Client: A phenylalanine on a strand, set among loops bearing prolines and lysines, marks this site on PhcB, a SAM-dependent methyltransferase from Betaproteobacteria.

The target is: MMHTGISAPSPWVARWAHLLRPGARVLDLACGSGRHAAWLAARGHAVLAVDRDAEAIAGLPAGVTGRVADLEQGAWPLAGEAPFDAIVVTNYLHRPLWPHLAAALAPGGVWIYETFAAGNETVGKPSRPDFLLRPGELLEVARQYGLRVVAYEDGLVEVPKTAFMQRICAVREAAAGADAPAPARYRLDA

My starting 64-residue minibinder is: QDLYSRFYSRFSEEELEKLYEELKEKIREMKKEFRKKGDSQRDERKLYDLEEEFYIVARELRRR

Backbone model:
């Protein structure tokens, strides 16, 4: 038995995946084992999964496109890629990437992000400030890049494991801003 | 019924017990490596993800 099965996706990713158009182009950034890439590909999406861990990338299931890249060194490795209909980031924080991620999100694209927040140093790892979101930080980033916030959480979770987390689901609206005839309506209970 | 229960419902109790033991061993090995050479900032995420899955599987076993 060379590989165990892929673990479950995060409930946050699963909750907001219904916002993606059928056959969406999805970026799973710093994908690790690829649990989100695998789950989204099984749902018919075209997923590019990126991680520095070459062994993790080699283990991705058929149907997921893998890319080995160090996101923290050198130039943005995805500069040549067409924009993505969704960008998924979980349990990863490297703030210099914010402008690149914003530019990579297509009109109508969905941004699903969750990672550790201030307070987590009191309950476990990560505990270093540079790996912890500041209060409200994902809201500030969404506002800075003109994304419509659909959902946001900032607090303590205890299940399955105690952590302080911040989570966001936001959309780059295609008919942006004041020029849209009516505000888009996003289903919250899909 | 939550996402984890639906996702792991495809596993028999024996399969979940095997997965539980595999995760336990992987976590033990990874913690041992961290003690020998110190922890890596890069590897904290991997350990967290393994521990998270371990707690999920442990909870699903207790529900059976």
């Amino acid at each position: 038995m060379m590989h165990t099965g892929i673990s479950a996706p995060s409930p946050w990713v699963a909750r907001w995946a219904h916002l993606l158009r059928p056959g969406a182009r999805v970026l799973d950034l710093a994908c690790g084992s690829g649990r989100h890439a695998a789950w989204l590909a099984a749902r018919g999406h075209a997923v590019l999964a990126v991680d520095r861990d070459a062994e993790a990338i080699a283990g991705l299931p058929a149907g997921v496109t893998g890319r080995v890249a160090d996101l923290e060194q050198g130039a943005w490795p995805l500069a040549g890629e067409a924009p993505f209909d969704a960008i998924v980031v979980t349990n990863y924080l490297h703030r210099p990437l914010w402008p690149h991620l914003a530019a990579a999100l297509a009109p109508g694209g969905v941004w699903i992000y969750e990672t550790f927040a201030a307070g987590n140093e009191t309950v476990g790892k990560p505990s270093r400030p540079d790996f912890l979101l500041r209060p409200g930080e994902l809201l500030e980033v969404a506002r800075q890049y003109g994304l419509r916030v659909v959902a946001y959480e900032d607090g303590l979770v205890e299940v399955p494991k105690t952590a302080f987390m911040q989570r966001i689901c936001a959309v780059r609206e295609a008919a942006a801003g004041a020029d849209a005839p009516a505000p888009a309506r996003y289903r919250l209970d899909a | 019924q939550d996402l984890y229960s639906r996702f792991y419902s495809r596993f028999s109790e024996e399969e979940l017990e095997k997965l539980y033991e595999e995760l336990k061993e992987k976590i033990r090995e990874m913690k041992k490596e961290f003690r020998k050479k110190g922890d890596s900032q890069r590897d904290e995420r991997k350990l967290y993800d393994l521990e998270e899955e371990f707690y999920i599987v442990a909870r699903e076993l207790r529900r059976r």

Consultant: Every structure and every gain or loss discussed here is computed, not measured. Each mutant carries substitutions in the binder and is compared with the parent sequence, the best design so far.

Client: What do p.Asp39Gln and p.Glu52Tyr do to affinity?

Consultant: They sharply reduce predicted affinity. Loop residue Asp39 loses its salt bridge to target Lys125. On helix 3, Tyr52 still rests against target Pro160 but cannot replace glutamate's salt bridge to target Arg35. Losing these charge pairs plausibly explains the drop.

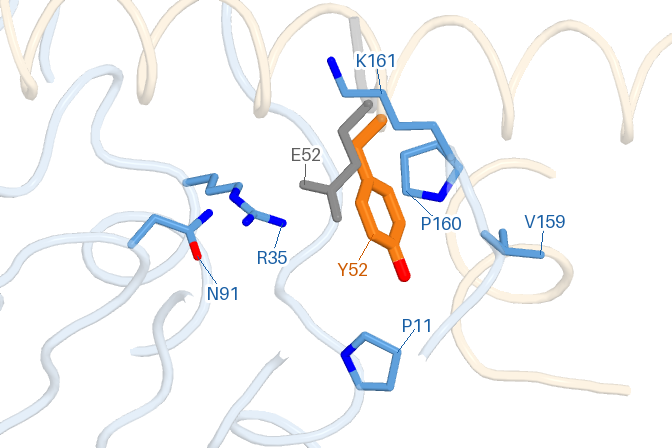
The p.Glu52Tyr substitution, old side chain gray and new orange, with target residues including Arg35 and Pro160 in blue. The close-ups each come from a single predicted structure, whose polar contacts are dashed; the text goes by what most predictions agree on, which may be fewer bonds.

Client: Evaluate p.Arg42Gly with p.Tyr48Val against the parent sequence.

Consultant: This mutant probably underperforms by far, and has no reliable modelled placement. In the parent's helix 3, Arg42 lies against target Arg52, and Tyr48 against target Phe116 and Lys161. Valine may be too short to replace the ring, and glycine may weaken the helix.

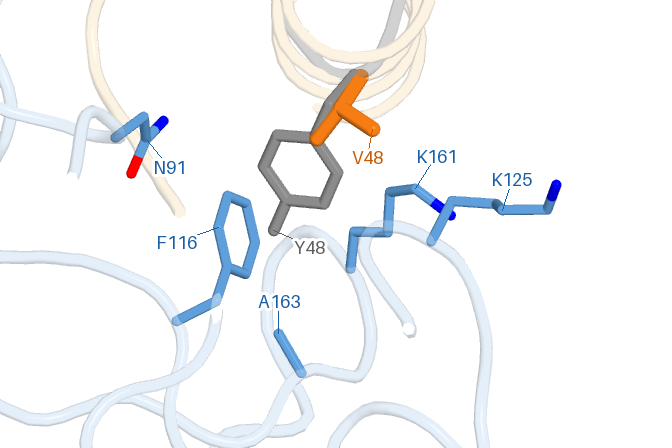
The p.Tyr48Val mutant laid onto the parent's pose, with target Phe116 and Lys161.

Client: Does binding improve with p.Leu3Gly, p.Tyr4Phe, p.Phe7Tyr and p.Tyr48Phe?

Consultant: No, predicted binding declines. The exchanged rings keep their partners, and Phe48 also reaches target Ala163. Gly3, however, gives up leucine's hold on target Pro9, Pro11 and Ala14, making this helix 1 position a likely, though unproven, cause.

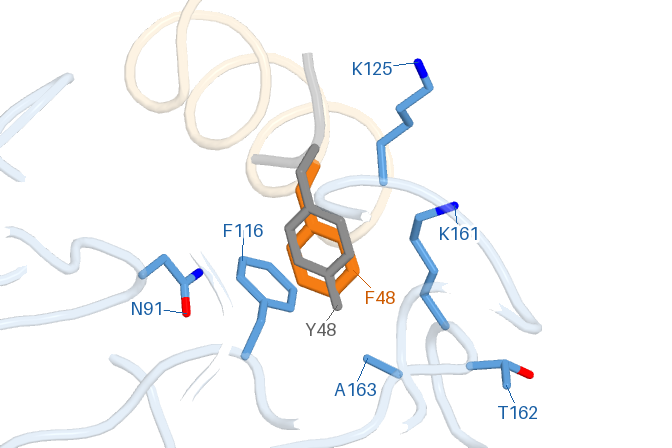
The p.Tyr48Phe substitution with target Phe116, Lys161 and Ala163.

Client: Are p.Tyr48Gln and p.Ile56Tyr harmful or helpful to the complex?

Consultant: Harmful, by prediction. Gln48 keeps target Phe116 but loses Lys161. Further along helix 3, Ile56 sits against target Pro160, whereas Tyr56 only grazes target Val159. Both changes seem to loosen nonpolar packing, and binder Asp49 also loses its hydrogen bond to target Asn91.

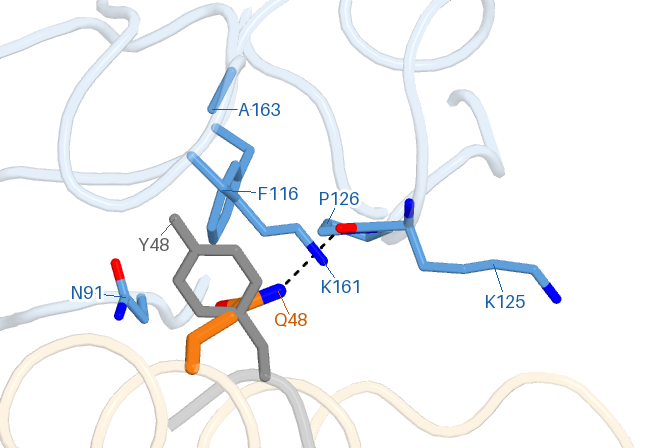
The p.Tyr48Gln substitution with target Asn91, Phe116 and Lys161.

Client: Categorise p.Tyr8Ile, p.Leu19Ala, p.Arg45His and p.Glu52Lys together.

Consultant: Strongly affinity-reducing in the prediction, with no dependable pose. The parent's Tyr8 and Leu19 only brush the target, but Arg45, on helix 3, bonds to the target's Ala30 backbone and pairs with its Asp51. Histidine may fall short of those partners, while Lys52 could repel target Arg35.

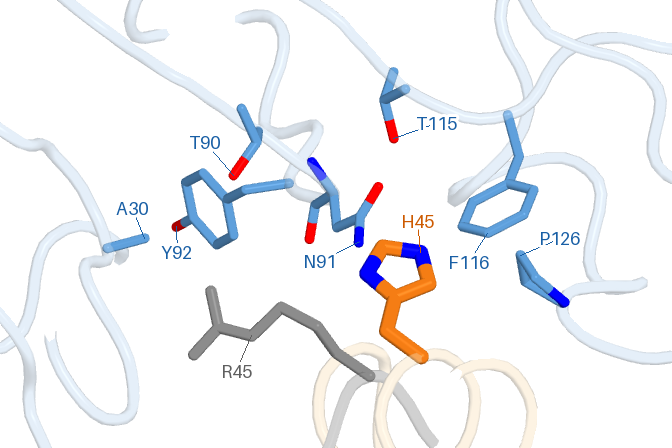
The p.Arg45His substitution with target Ala30, Thr90 and Asn91.

Client: What happens to affinity with p.Ser40Thr, p.Arg42Leu, p.Tyr48Phe and p.Tyr55Phe?

Consultant: It is predicted to rise, and this becomes the parent sequence. Leu42 removes a positive charge beside target Arg52 and nestles against that residue and target Tyr92. In the loop, Thr40 gains a hydrogen bond to the same arginine. Phe48 adds target Ala163, while Phe55 keeps target Pro160 and Lys161. Relieved repulsion is a reasonable explanation, but no substitution can take sole credit.

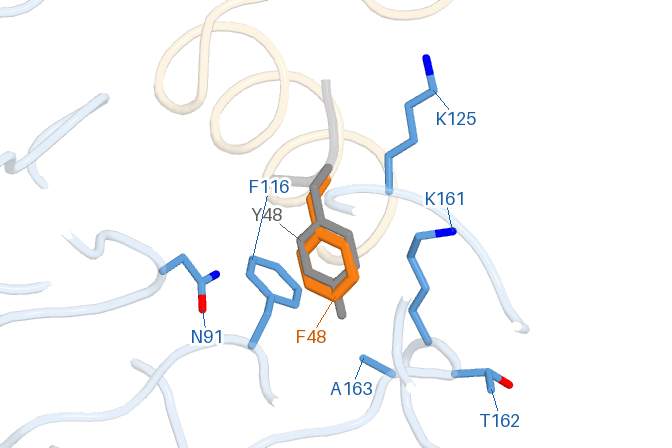
The p.Tyr48Phe substitution amid target Phe116, Lys161, Thr162 and Ala163.

Client: How does a mutant with p.Leu19Pro, p.Glu22Ala, p.Arg45Asn and p.Glu51Gln compare?

Consultant: It probably underperforms badly, and its placement is uncertain. Proline could disrupt helix 2, where Leu19 and, marginally, Glu22 meet target His3. Asn45 probably lacks arginine's reach toward target Ala30, and Gln51 lacks the charge that pairs with target Lys161.

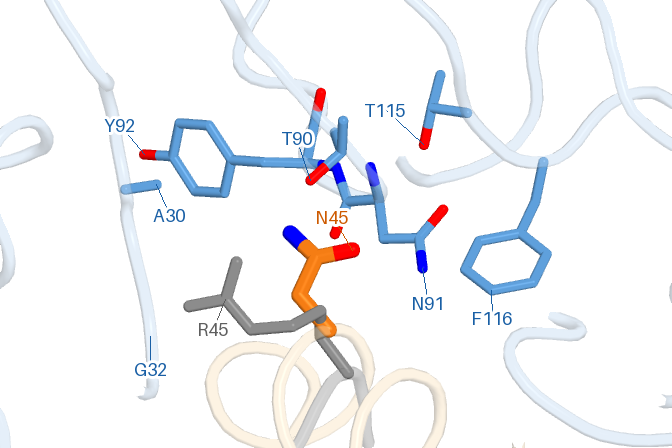
The p.Arg45Asn mutant laid onto the parent's pose, with target Ala30, Thr90 and Asn91.

Client: Is binding better with p.Gln41Lys and p.Glu52Phe?

Consultant: No, computed binding declines steeply, leaving no trustworthy pose. The parent's Gln41, on helix 3, fits against target Tyr92, Leu93 and Phe131 and hydrogen-bonds to that leucine's backbone. Lysine may not reproduce the amide's fit, and Phe52 cannot form a salt bridge with target Arg35.

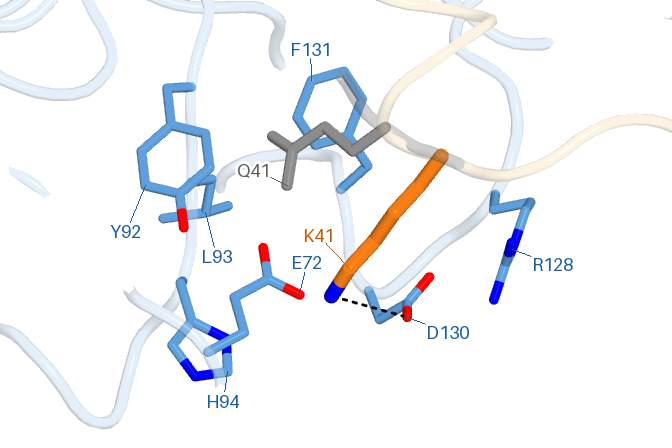
The p.Gln41Lys substitution with target Tyr92, Leu93 and Phe131.

Client: Do p.Tyr4Val, p.Lys18Tyr, p.Leu19Gln and p.Glu44Trp help or harm?

Consultant: They are predicted to harm greatly. The binder shifts, and Val4 merely skims target Ala8 and Pro11, where tyrosine sits snugly. Binder Leu3 and Phe7 both leave target Pro9, and Gln19 loses target His3. Trp44 keeps glutamate's target neighbours, Lys125 and Pro126, and position 18 has no lasting contact either way. Disturbed helix 1 packing may be responsible.

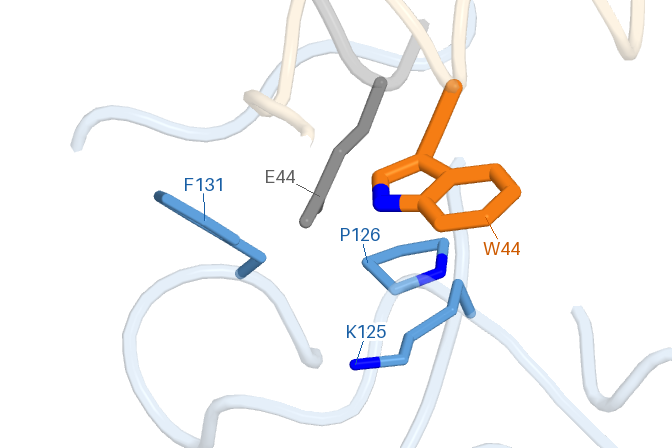
The p.Glu44Trp substitution with target Lys125, Pro126 and Phe131.

Client: How would you classify p.Phe11Leu, p.Gln41Val, p.Glu44Asp and p.Phe55Tyr?

Consultant: Affinity-reducing, as modelled. Val41 retains target Phe131 but loses Tyr92 and Leu93, including the backbone hydrogen bond. Asp44 loses target Pro126, and loop residue Leu11 loses target His3, while Tyr55 keeps its partners. The smaller side chains apparently cost more than new salt bridges elsewhere repay.

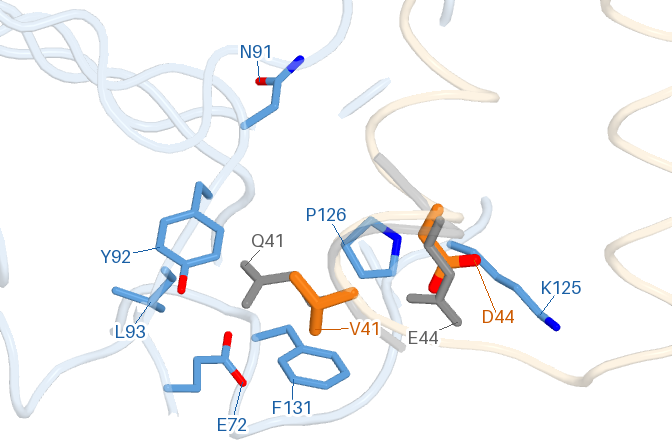
The p.Gln41Val and p.Glu44Asp substitutions with target Tyr92, Leu93, Lys125 and Phe131.

Client: What do p.Arg45Lys and p.Asp49Glu do to affinity?

Consultant: They raise predicted affinity, and both join the parent sequence. Lys45 gives up the salt bridge to target Asp51, keeps target Ala30 and Asn91, and adds hydrogen bonds to target Thr90's backbone and side chain. A helical turn away, Glu49 preserves aspartate's bonds to target Arg35 and Asn91 and now also lies against that arginine. The same charges seem to fit better in these shapes.

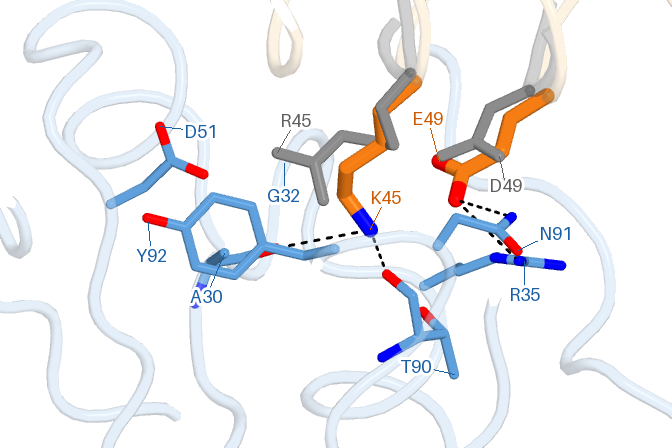
The p.Arg45Lys and p.Asp49Glu substitutions with target Ala30, Arg35, Thr90 and Asn91.

Client: Evaluate p.Tyr4Phe, p.Phe7Ile, p.Gln41Asn and p.Phe48Tyr against that parent.

Consultant: The mutant probably falls far behind, and cannot be placed with confidence. The parent's Tyr4 and Phe7 cover target Ser7, Ala8, Pro9 and Pro11, a surface isoleucine may fit poorly. Asn41 may miss target Leu93, and Tyr48 adds a hydroxyl near target Ala163. Their effects cannot be separated.

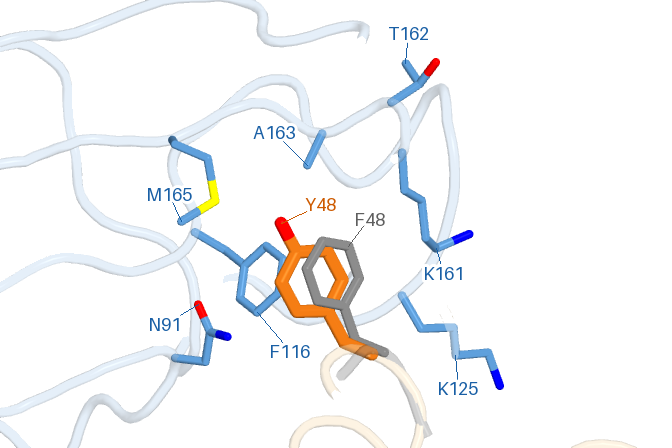
The p.Phe48Tyr mutant laid onto the parent's pose, with target Phe116, Lys161 and Ala163.

Client: Does the version with p.Leu3Val and p.Phe48Ser bind better?

Consultant: No, expected binding declines greatly. Val3 loses target Pro9, Pro11 and Ala14, and Ser48 loses target Phe116, Lys161 and Ala163. The binder moves, and its Glu49 parts from target Arg35 and Asn91, suggesting that nonpolar packing holds the polar contacts in register.

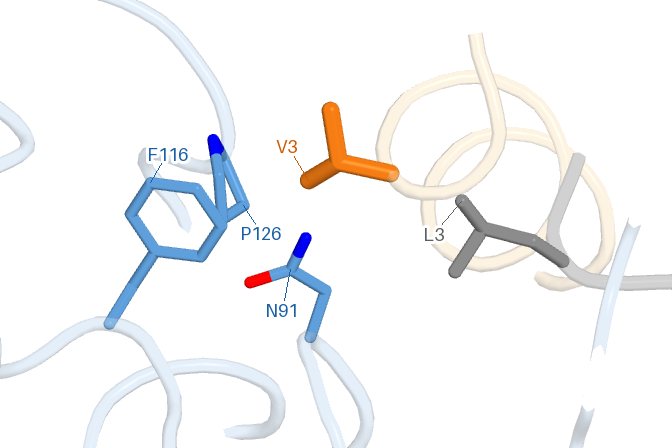
The p.Leu3Val substitution, with the parent laid onto the new pose and target Asn91, Phe116 and Pro126 drawn.

Client: Is p.Leu19Met with p.Asp39Ala harmful or helpful?

Consultant: Helpful, by prediction, so both are carried forward. Met19 reaches target His3, which Leu19 does not steadily touch in this parent, and binder Tyr8 gains packing and a backbone hydrogen bond at target Ala8. Asp39 by now only brushes target Lys125 and Arg128, so alanine probably sacrifices little.

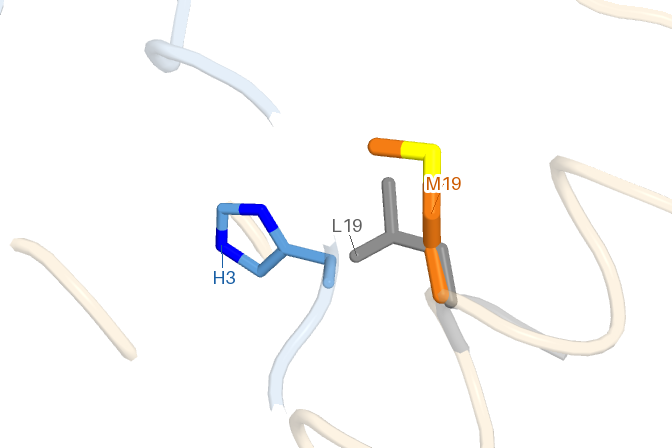
The p.Leu19Met substitution with target His3.

Client: Categorise p.Phe7Asp with p.Glu52Met.

Consultant: Affinity-reducing, as computed. Asp7 trades the ring's packing along target Ser7, Ala8 and Pro9 for hydrogen bonds, and binder Leu3 loses target Pro11 and Ala14. Met52 keeps target Pro160 and adds Ile6, but the gains apparently do not compensate.

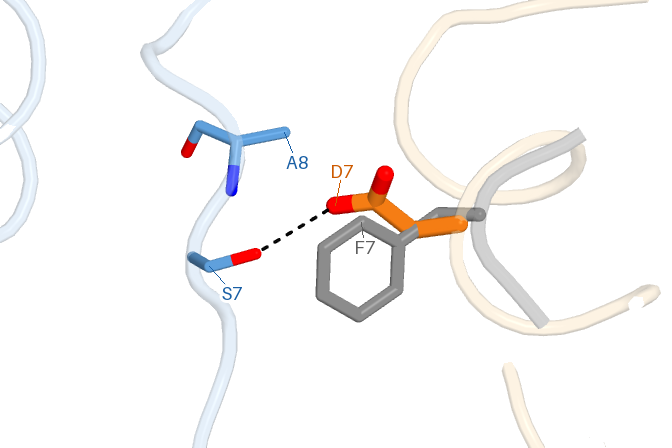
The p.Phe7Asp substitution, with the parent laid onto the new pose and target Ser7 and Ala8 drawn.

Client: Which design is best overall?

Consultant: The one combining p.Leu19Met, p.Asp39Ala, p.Ser40Thr, p.Arg42Leu, p.Arg45Lys, p.Tyr48Phe, p.Asp49Glu and p.Tyr55Phe. It is predicted to be far better than the start, with a confidently modelled interface.

Its sequence is: QDLYSRFYSRFSEEELEKMYEELKEKIREMKKEFRKKGATQLDEKKLFELEEEFFIVARELRRR

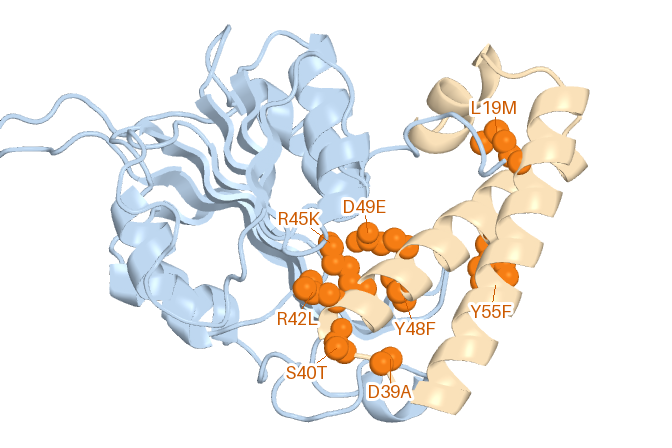
The whole final complex, target pale blue and binder pale orange, with side chains that differ from the start as orange spheres.

Client: What does this target want from a binder?

Consultant: On helix 3, the predictions favor Phe48 against target Phe116, Lys161 and Ala163, nonpolar Phe55 and Ile56 over target Pro160, and uncharged Leu42 beside target Arg52. They also favor polar side chains of suitable reach: Gln41 to target Leu93, Lys45 to target Ala30 and Thr90, Glu49 to target Arg35 and Asn91, and Glu51 to target Lys161. Along the target's amino-terminal stretch, they favor binder Leu3, aromatic rings at 4 and 7, and Met19.

They disfavor mutants that shrink positions 3, 41 or 48, remove the rings at 4 or 7, take the charge from 45, replace Glu52, or put glycine or proline into a helix. Because the substitutions come in groups, each single-position preference remains an inference.